Researcher: The target is a serine/threonine-protein kinase pim-2-like protein from Scleractinia, the stony corals, possibly just one domain of it.

Target sequence: MTPFPGAKIYSAPEALTGNQTVKVDVYSFGVLLCEICIGKLPDPERRTQQVFMVTNRVIRALIRGCLHPDPTARPSMADIIRELEKGV

Starting antibody Fv: VH: QVQLVQSGAEVKKPGSSVKVSCKASGGTFSKDVISWVRQAPGQGLEWMGGIDIEYGKINYAQKFQGRVTITADESTSTAYMELSSLRSEDTAVYYCARHESLRAVSSGDAVLVMGIWGQGTTVTVSS VL: QSALTQPASVSASPGQSITISCTGTSSDDLEYDYVSWYQQHPGKAPKLLIFDDSERPSGVSHRFSGSKSGNTASLTISGLQAEDEADYYCASDPEAPRSVFGTGTKVTVL

The two are predicted to dock like this:
Amino acid sequence: MTPFPGAKIYSAPEALTGNQTVKVDVYSFGVLLCEICIGKLPDPERRTQQVFMVTNRVIRALIRGCLHPDPTARPSMADIIRELEKGV
Amino acid sequence: QVQLVQSGAEVKKPGSSVKVSCKASGGTFSKDVISWVRQAPGQGLEWMGGIDIEYGKINYAQKFQGRVTITADESTSTAYMELSSLRSEDTAVYYCARHESLRAVSSGDAVLVMGIWGQGTTVTVSS
Amino acid sequence: QSALTQPASVSASPGQSITISCTGTSSDDLEYDYVSWYQQHPGKAPKLLIFDDSERPSGVSHRFSGSKSGNTASLTISGLQAEDEADYYCASDPEAPRSVFGTGTKVTVL
């Protein structure tokens, strides 16, 4: 089942293990979102510079969180959806 | 180590233009983000504009839109700021600054800040 | 066009602590952006003191500390010394290369 904004998201206890896997995907999502916002191919050596080309402050803050080097500091998918709704 | 060296002091007449240079040494100029900041005598710091050299993105402060032109020459690793239609109120010290990516040790967060500054260029506009 | 708001001046005796406020605007809301602080002695270029709201660069004294709550950032100088007499500016850098400076605060050591 694909999560949607406003939809009920049902997580069994096993989703906590999958949350660690999702944290890797959260990083990749942040990279993709930045690429979409700035229209430039990702450059790992200039990550911070590219992130600060994003002009929407809510989306920029979300991308900064997604790209956090500590996976435990990255947002959950629920947090991501919530922040995306604010940036609209 | 990155260093920014600016052109020397200028004395100008009202109505003329000034072009200040900012030569970078050390590091990779083609990927630099450079800002221009001025300070009139006894006044605060005022951001004028900046350039992301790799992407050619230029922002100007609204106050200077139409009078300021910021460019970069990668072959000489030099950024330029030209201010036209000078008035006595444009008398100031003009700085260039390079934005650095700095990582906070406590949080792991990374930001861009003006960490490296040129020595400043005094421009005097006589009325 | 708006600058971040700082008090014009603050003074205290050696050994005391001072706090300088920096308040954003609706267009430069500090909640979503990080704040940096710069120290400037007369005739010198500004020097970075604090970045990312509270982080000190290498070589900056632990007497300088920064914080942010909502739309207000603060710089605290503890154990005030004569060499701390300078102008202090906050700045926000919402997206590169755009930057917004505060109005500046003159610190006087009595």
């Amino acid at each position: 089942m694909t999560p949607f904004p406003g939809a009920k998201i049902y997580s069994a206890p096993e989703a906590l293990t999958g949350n660690q896997t999702v944290k890797v995907d959260v990083y990749s999502f942040g990279v993709l979102l930045c690429e979409i916002c700035i229209g430039k191919l990702p450059d790992p050596e200039r990550r911070t510079q590219q992130v600060f080309m994003v002009t929407n402050r809510v989306i920029r803050a979300l991308i900064r969180g997604c790209l956090h080097p500590d996976p435990t500091a990255r947002p959950s998918m629920a947090d991501i959806i919530r922040e995306l709704e604010k940036g609209v | 180590q990155v260093q920014l060296v600016q052109s020397g002091a200028e004395v100008k007449k009202p109505g003329s233009s000034v072009k200040v240079s900012c030569k970078a040494s050390g590091g990779t100029f083609s990927k630099d983000v450079i800002s221009w900041v001025r300070q009139a005598p006894g006044q605060g710091l005022e951001w004028m504009g900046g350039i992301d050299i790799e992407y050619g993105k230029i922002n100007y402060a609204q106050k200077f839109q139409g009078r300021v032109t910021i460019t970069a020459d990668e072959s000489t690793s030099t950024a330029y700021m030209e201010l036209s239609s000078l008035r006595s109120e444009d008398t100031a010290v003009y700085y260039c600054a390079r934005h650095e990516s700095l990582r906070a040790v406590s949080s792991g967060d990374a930001v861009l800040v003006m960490g490296i500054w040129g020595q400043g260029t005094t421009v005097t506009v006589s009325s | 066009q708006s600058a971040l708001t700082q008090p014009a001046s603050v003074s205290a005796s050696p050994g005391q602590s001072i706090t300088i406020s920096c308040t954003g605007t609706s267009s430069d809301d500090l909640e979503y952006d990080y704040v940096s602080w710069y120290q400037q002695h007369p005739g010198k270029a500004p020097k970075l003191l604090i970045f990312d709201d509270s982080e000190r660069p290498s070589g900056v004294s632990h007497r300088f500390s920064g914080s942010k709550s909502g739309n207000t950032a603060s710089l605290t100088i503890s154990g005030l010394q004569a060499e701390d007499e300078a102008d202090y500016y906050c700045a926000s850098d919402p997206e590169a290369p755009r930057s917004v400076f505060g109005t500046g605060t003159k610190v006087t050591v009595l």

What is the site like?

Modeller: It is largely helical, with hydrophobic F52 and M53, polar T48 and Q49, and basic K40, R46, R57, R60 and R64. Antibody residues are marked heavy or light and numbered sequentially along each chain; unmarked residues are the target's. Every gain, loss or unchanged result here is a computational estimate, as is every structure.

Researcher: What does heavy H99->F + heavy S101->E do?

Modeller: Predicted affinity increases, making this candidate the running best. In CDR-H3, heavy E101 keeps the serine's hydrogen bond and packing with T48, while neither residue at heavy 99 steadily touches the target. Glutamate may suit the basic surface, but the contacts do not explain the gain.

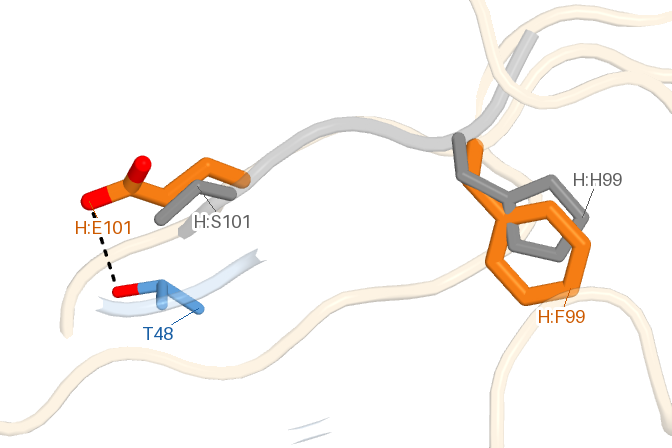
Heavy H99->F + heavy S101->E beside T48, with old side chains gray, new ones orange and target residues blue. Throughout, dashed lines are the polar contacts of just the one model drawn; the description keeps to bonds found in a majority of the models.

Researcher: And heavy Y55->L + heavy K57->L?

Modeller: The predicted effect is strongly negative. Heavy Y55 in CDR-H2 lies against K40, Q49 and M53 and hydrogen-bonds to Q50; leucine retains only M53. Heavy 57 also loses its faint touch on M53. Losing the tyrosine's broad ring and hydroxyl is the likelier cause.

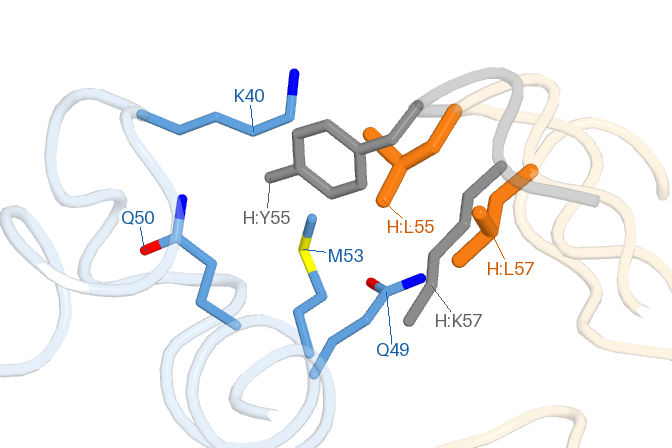
Heavy Y55->L + heavy K57->L with K40, Q49, Q50 and M53.

Researcher: How about heavy L112->F + light Y32->F?

Modeller: That is computed to be unfavorable. Heavy F112 keeps the leucine's contacts with Q49 and F52 but loses T48. In CDR-L1, light F32 only grazes R57, where tyrosine rested on R57 and V58. Heavy D109 also trades its R64 salt bridge for a hydrogen bond to H68.

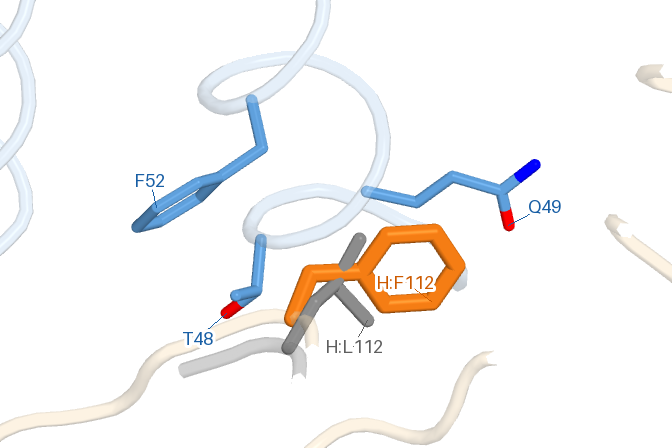
Heavy L112->F with T48, Q49 and F52.

Researcher: What follows from heavy K31->R + heavy D52->S?

Modeller: This candidate is more likely to bind, by the model, and both mutations carry forward. Heavy R31 in CDR-H1 stays against the like-charged R46, without the earlier backbone hydrogen bond. Heavy 52 exchanges a hydrogen bond to Q49 for contact with M53. A small neutral residue may fit better beside methionine, though its share is not isolated.

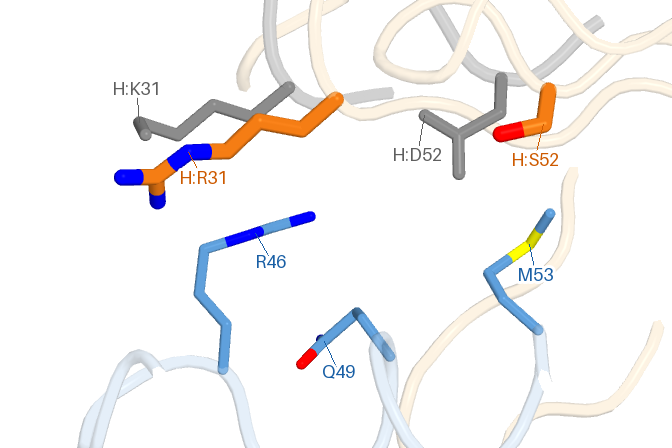
Heavy K31->R + heavy D52->S with R46, Q49 and M53.

Researcher: And heavy E54->W + light P94->Y?

Modeller: Predicted affinity decreases. Tryptophan rests on R46 but cannot form the salt bridge that heavy E54 makes. Light Y94 in CDR-L3 keeps the backbone hydrogen bond to R60 and adds packing there. The added bulk may not repay the lost charge pair.

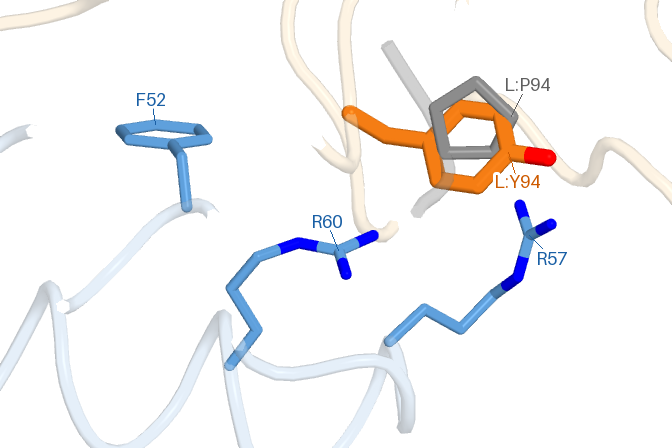
Light P94->Y with F52, R57 and R60, the old binder overlaid on the new pose.

Researcher: What about heavy Y55->K + light E95->P?

Modeller: It is computed to be highly unfavorable. Lysine just brushes M53, whereas tyrosine covered K40 and M53, and it brings positive charge to a basic area. Light P95 still meets T55, but neighboring light P94 loses its backbone hydrogen bond to R60.

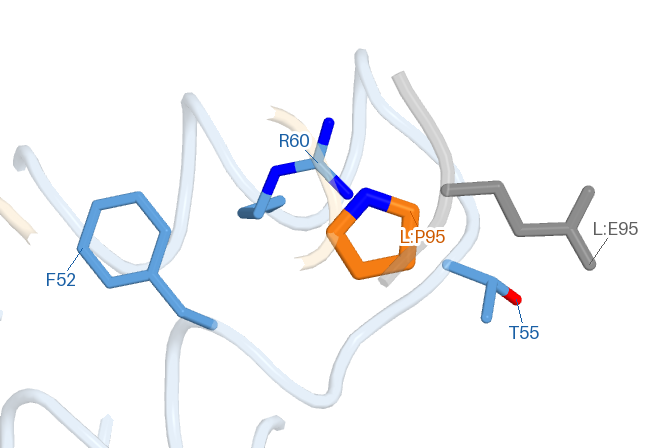
Light E95->P with F52, T55 and R60.

Researcher: How does heavy V33->E + light Y32->H fare?

Modeller: The predicted effect is negative. Heavy 33 gives up F52 for a salt bridge with R46, while light H32 preserves the contacts with R57, V58 and A61. Hydrophobic cover on F52 may be worth more than the new bridge, or histidine's smaller ring may fit less well.

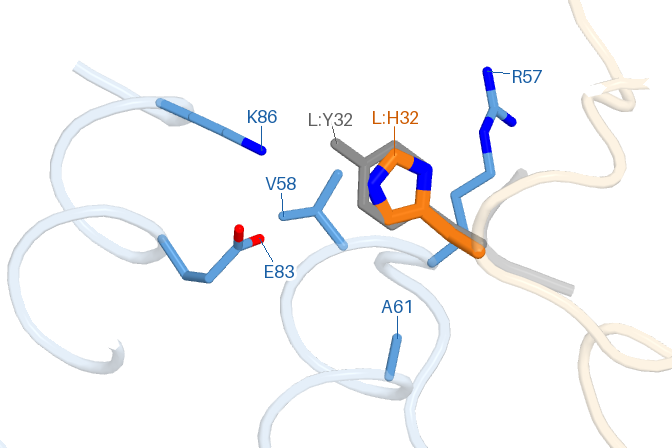
Light Y32->H with R57, V58, A61, E83 and K86.

Researcher: And heavy S52->Y + heavy F99->Q + heavy S107->A?

Modeller: By the model, this candidate is less likely to bind. Heavy Y52 keeps M53 and adds packing and a hydrogen bond with Q49. However, heavy F99 meets F52 in the running best, and glutamine loses that aromatic contact, plausibly the main cost. Heavy 107 stays marginal, near P69.

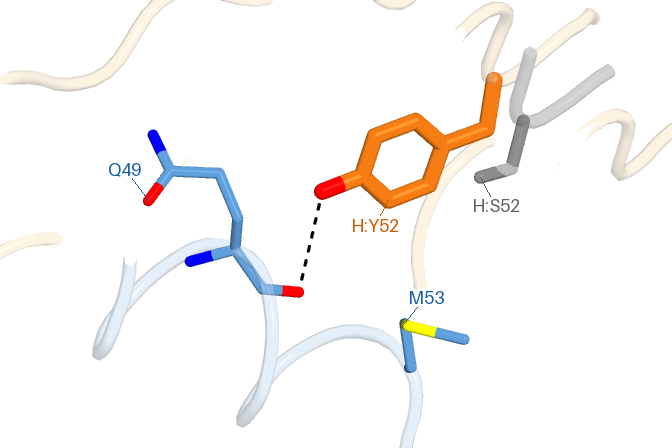
Heavy S52->Y with Q49 and M53.

Researcher: What of heavy R31->E + light D28->E + light D33->N?

Modeller: Predicted affinity is about unchanged, so the running best stands. Heavy E31 turns a like-charge encounter with R46 into a salt bridge. Light 33 goes from a salt bridge to a hydrogen bond with R60, which now pairs with light E95, and light 28 loses a faint R57 contact. These shifts may cancel.

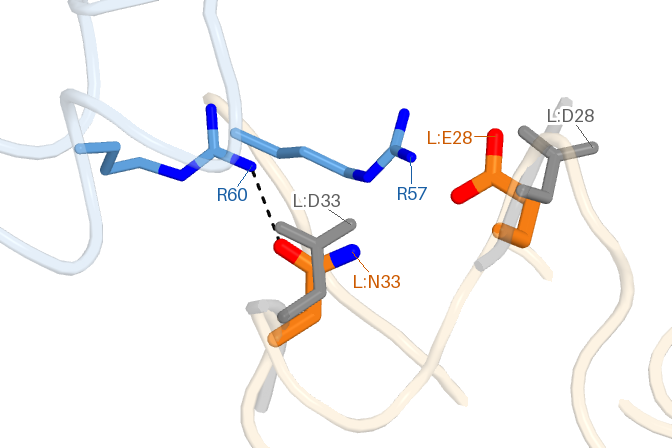
Light D28->E + light D33->N with R57 and R60.

Researcher: And heavy Y55->T + heavy L112->W + light D28->Y?

Modeller: Predicted affinity decreases sharply. The short threonine scarcely reaches K40 and M53, and tryptophan, like phenylalanine earlier, loses T48. Light Y28 settles against R57, but light S27 loses its backbone hydrogen bond there. Poorer fit at both heavy positions is a reasonable explanation.

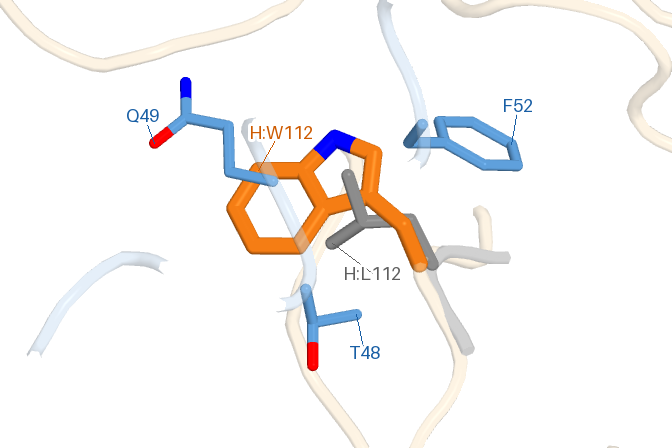
Heavy L112->W with T48, Q49 and F52.

Researcher: What does light Y34->E + light D93->K + light P94->D do?

Modeller: The predicted effect is positive, and this becomes the running best. Light Y34 only skims F52 and R64, whereas glutamate forms a salt bridge with R64. Light 93 still contacts F52, light 94 keeps its backbone hydrogen bond to R60, and light E95 shifts from T55 to R57. The new charge pair probably helps, but the result belongs to the whole set.

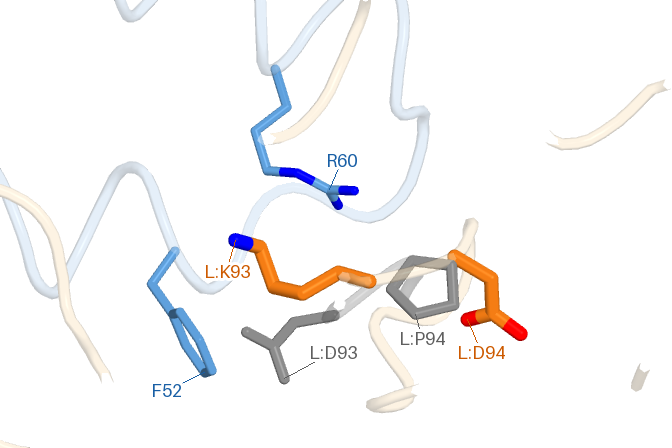
Light D93->K + light P94->D with F52 and R60.

Researcher: How about heavy G108->A + light D52->Q?

Modeller: That pair is computed to be unfavorable. Alanine makes firmer contact with P69, but neutral glutamine loses the salt bridge from light D52, in CDR-L2, to R64. Light E95 also lets go of R57. The charge at light 52 seems to matter.

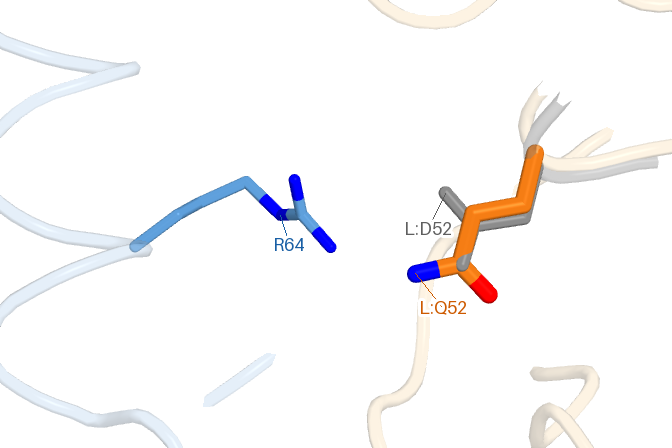
Light D52->Q with R64.

Researcher: And light D52->G + light P97->L?

Modeller: Binding is less likely, by the model. Leucine turns a glancing F52 contact into packing and a backbone hydrogen bond, but glycine abandons R64. Although light D33 picks up that arginine, losing light D52 may again be costly, as may the repeated loss of light E95's hold on R57.

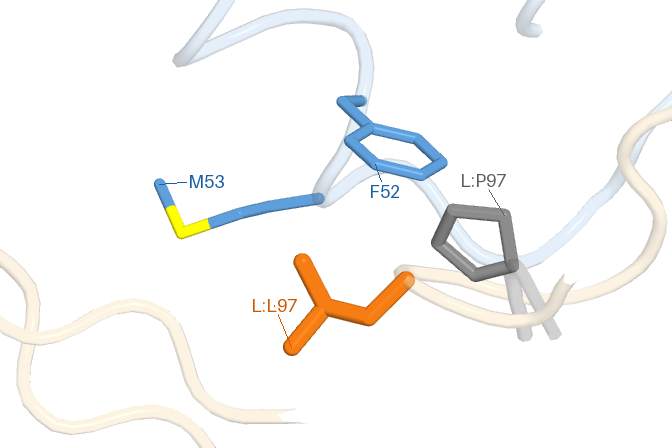
Light P97->L with F52 and M53, the old binder overlaid on the new pose.

Researcher: What happens with heavy A110->I + light Y32->P?

Modeller: The predicted effect is severely negative. The antibody cannot be placed reliably, so its new contacts are unknown. Proline might distort CDR-L1 while removing the ring that covers R57, V58 and A61; isoleucine might crowd T48 and R64, which alanine only grazes.

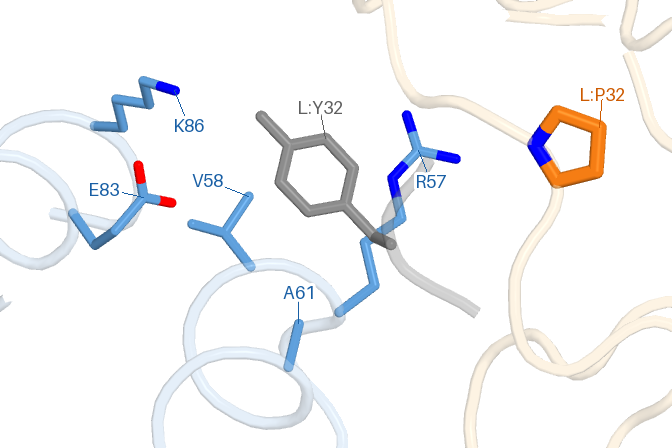
Light Y32->P with R57, V58, A61, E83 and K86, the variant overlaid on the earlier design's pose.

Researcher: And heavy Y55->E + heavy L112->T?

Modeller: Predicted affinity decreases. Glutamate keeps M53 and forms a salt bridge with K40, but loses tyrosine's hydrogen bond to Q50. Threonine holds F52 while losing T48 and Q49. The charge pair apparently cannot make up for the reduced coverage.

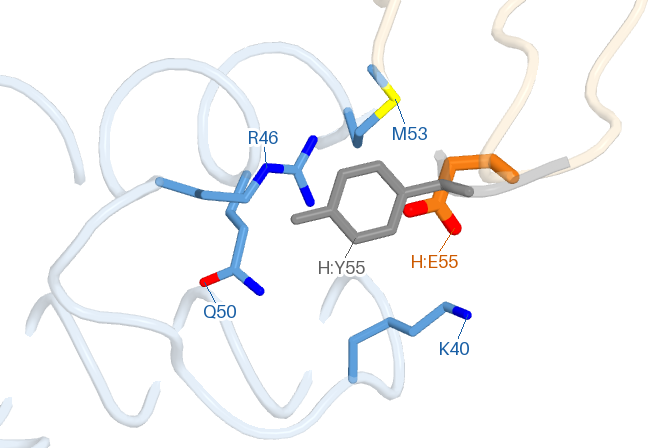
Heavy Y55->E with K40, R46, Q50 and M53.

Researcher: What about heavy R31->K + heavy D109->A?

Modeller: It is computed to be roughly neutral and is not carried forward. Lysine reproduces arginine's contacts with R46. Heavy A109 stays on P69 but loses the R64 salt bridge, perhaps tolerable because light E34 and light D52 already engage that arginine.

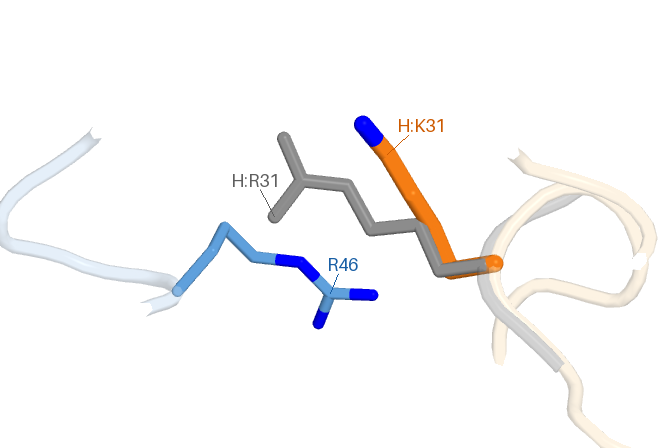
Heavy R31->K with R46.

Researcher: Which design comes out best overall?

Modeller: The one carrying heavy K31->R + heavy D52->S + heavy H99->F + heavy S101->E + light Y34->E + light D93->K + light P94->D. It is far more likely to bind than the start, by the model, and its interface is confidently predicted.

Final sequence: VH: QVQLVQSGAEVKKPGSSVKVSCKASGGTFSRDVISWVRQAPGQGLEWMGGISIEYGKINYAQKFQGRVTITADESTSTAYMELSSLRSEDTAVYYCARFEELRAVSSGDAVLVMGIWGQGTTVTVSS VL: QSALTQPASVSASPGQSITISCTGTSSDDLEYDEVSWYQQHPGKAPKLLIFDDSERPSGVSHRFSGSKSGNTASLTISGLQAEDEADYYCASKDEAPRSVFGTGTKVTVL

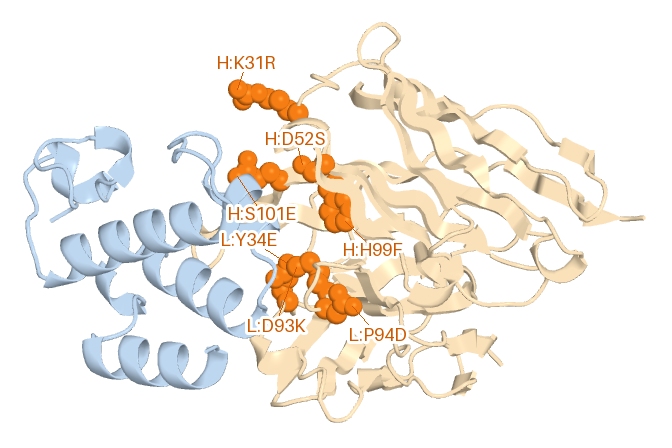
The whole final complex, target pale blue and binder pale orange, with side chains that differ from the start as orange spheres.

Researcher: So what does this target want from a binder?

Modeller: The predictions favor hydrophobic cover around F52, from heavy V33, heavy F99 and heavy L112, whose leucine also reaches T48 and Q49. They favor tyrosine at heavy 55 across K40, Q50 and M53, and at light 32 across R57, V58 and A61. Small heavy S52 sits against M53, and heavy E101 hydrogen-bonds to T48 and Q49. Around these, acids meet the arginines: heavy E54 with R46, light D33 with R60, and light E34 and light D52 with R64. Heavy 31 and heavy 109 appear more tolerant.

Since mutations come in groups, each single-position preference is an inference. Still, the predictions argue against replacing either tyrosine, enlarging or shrinking heavy L112, putting polar residues at heavy 33 or heavy 99, and giving up the acid at heavy 54 or light 52 for extra packing.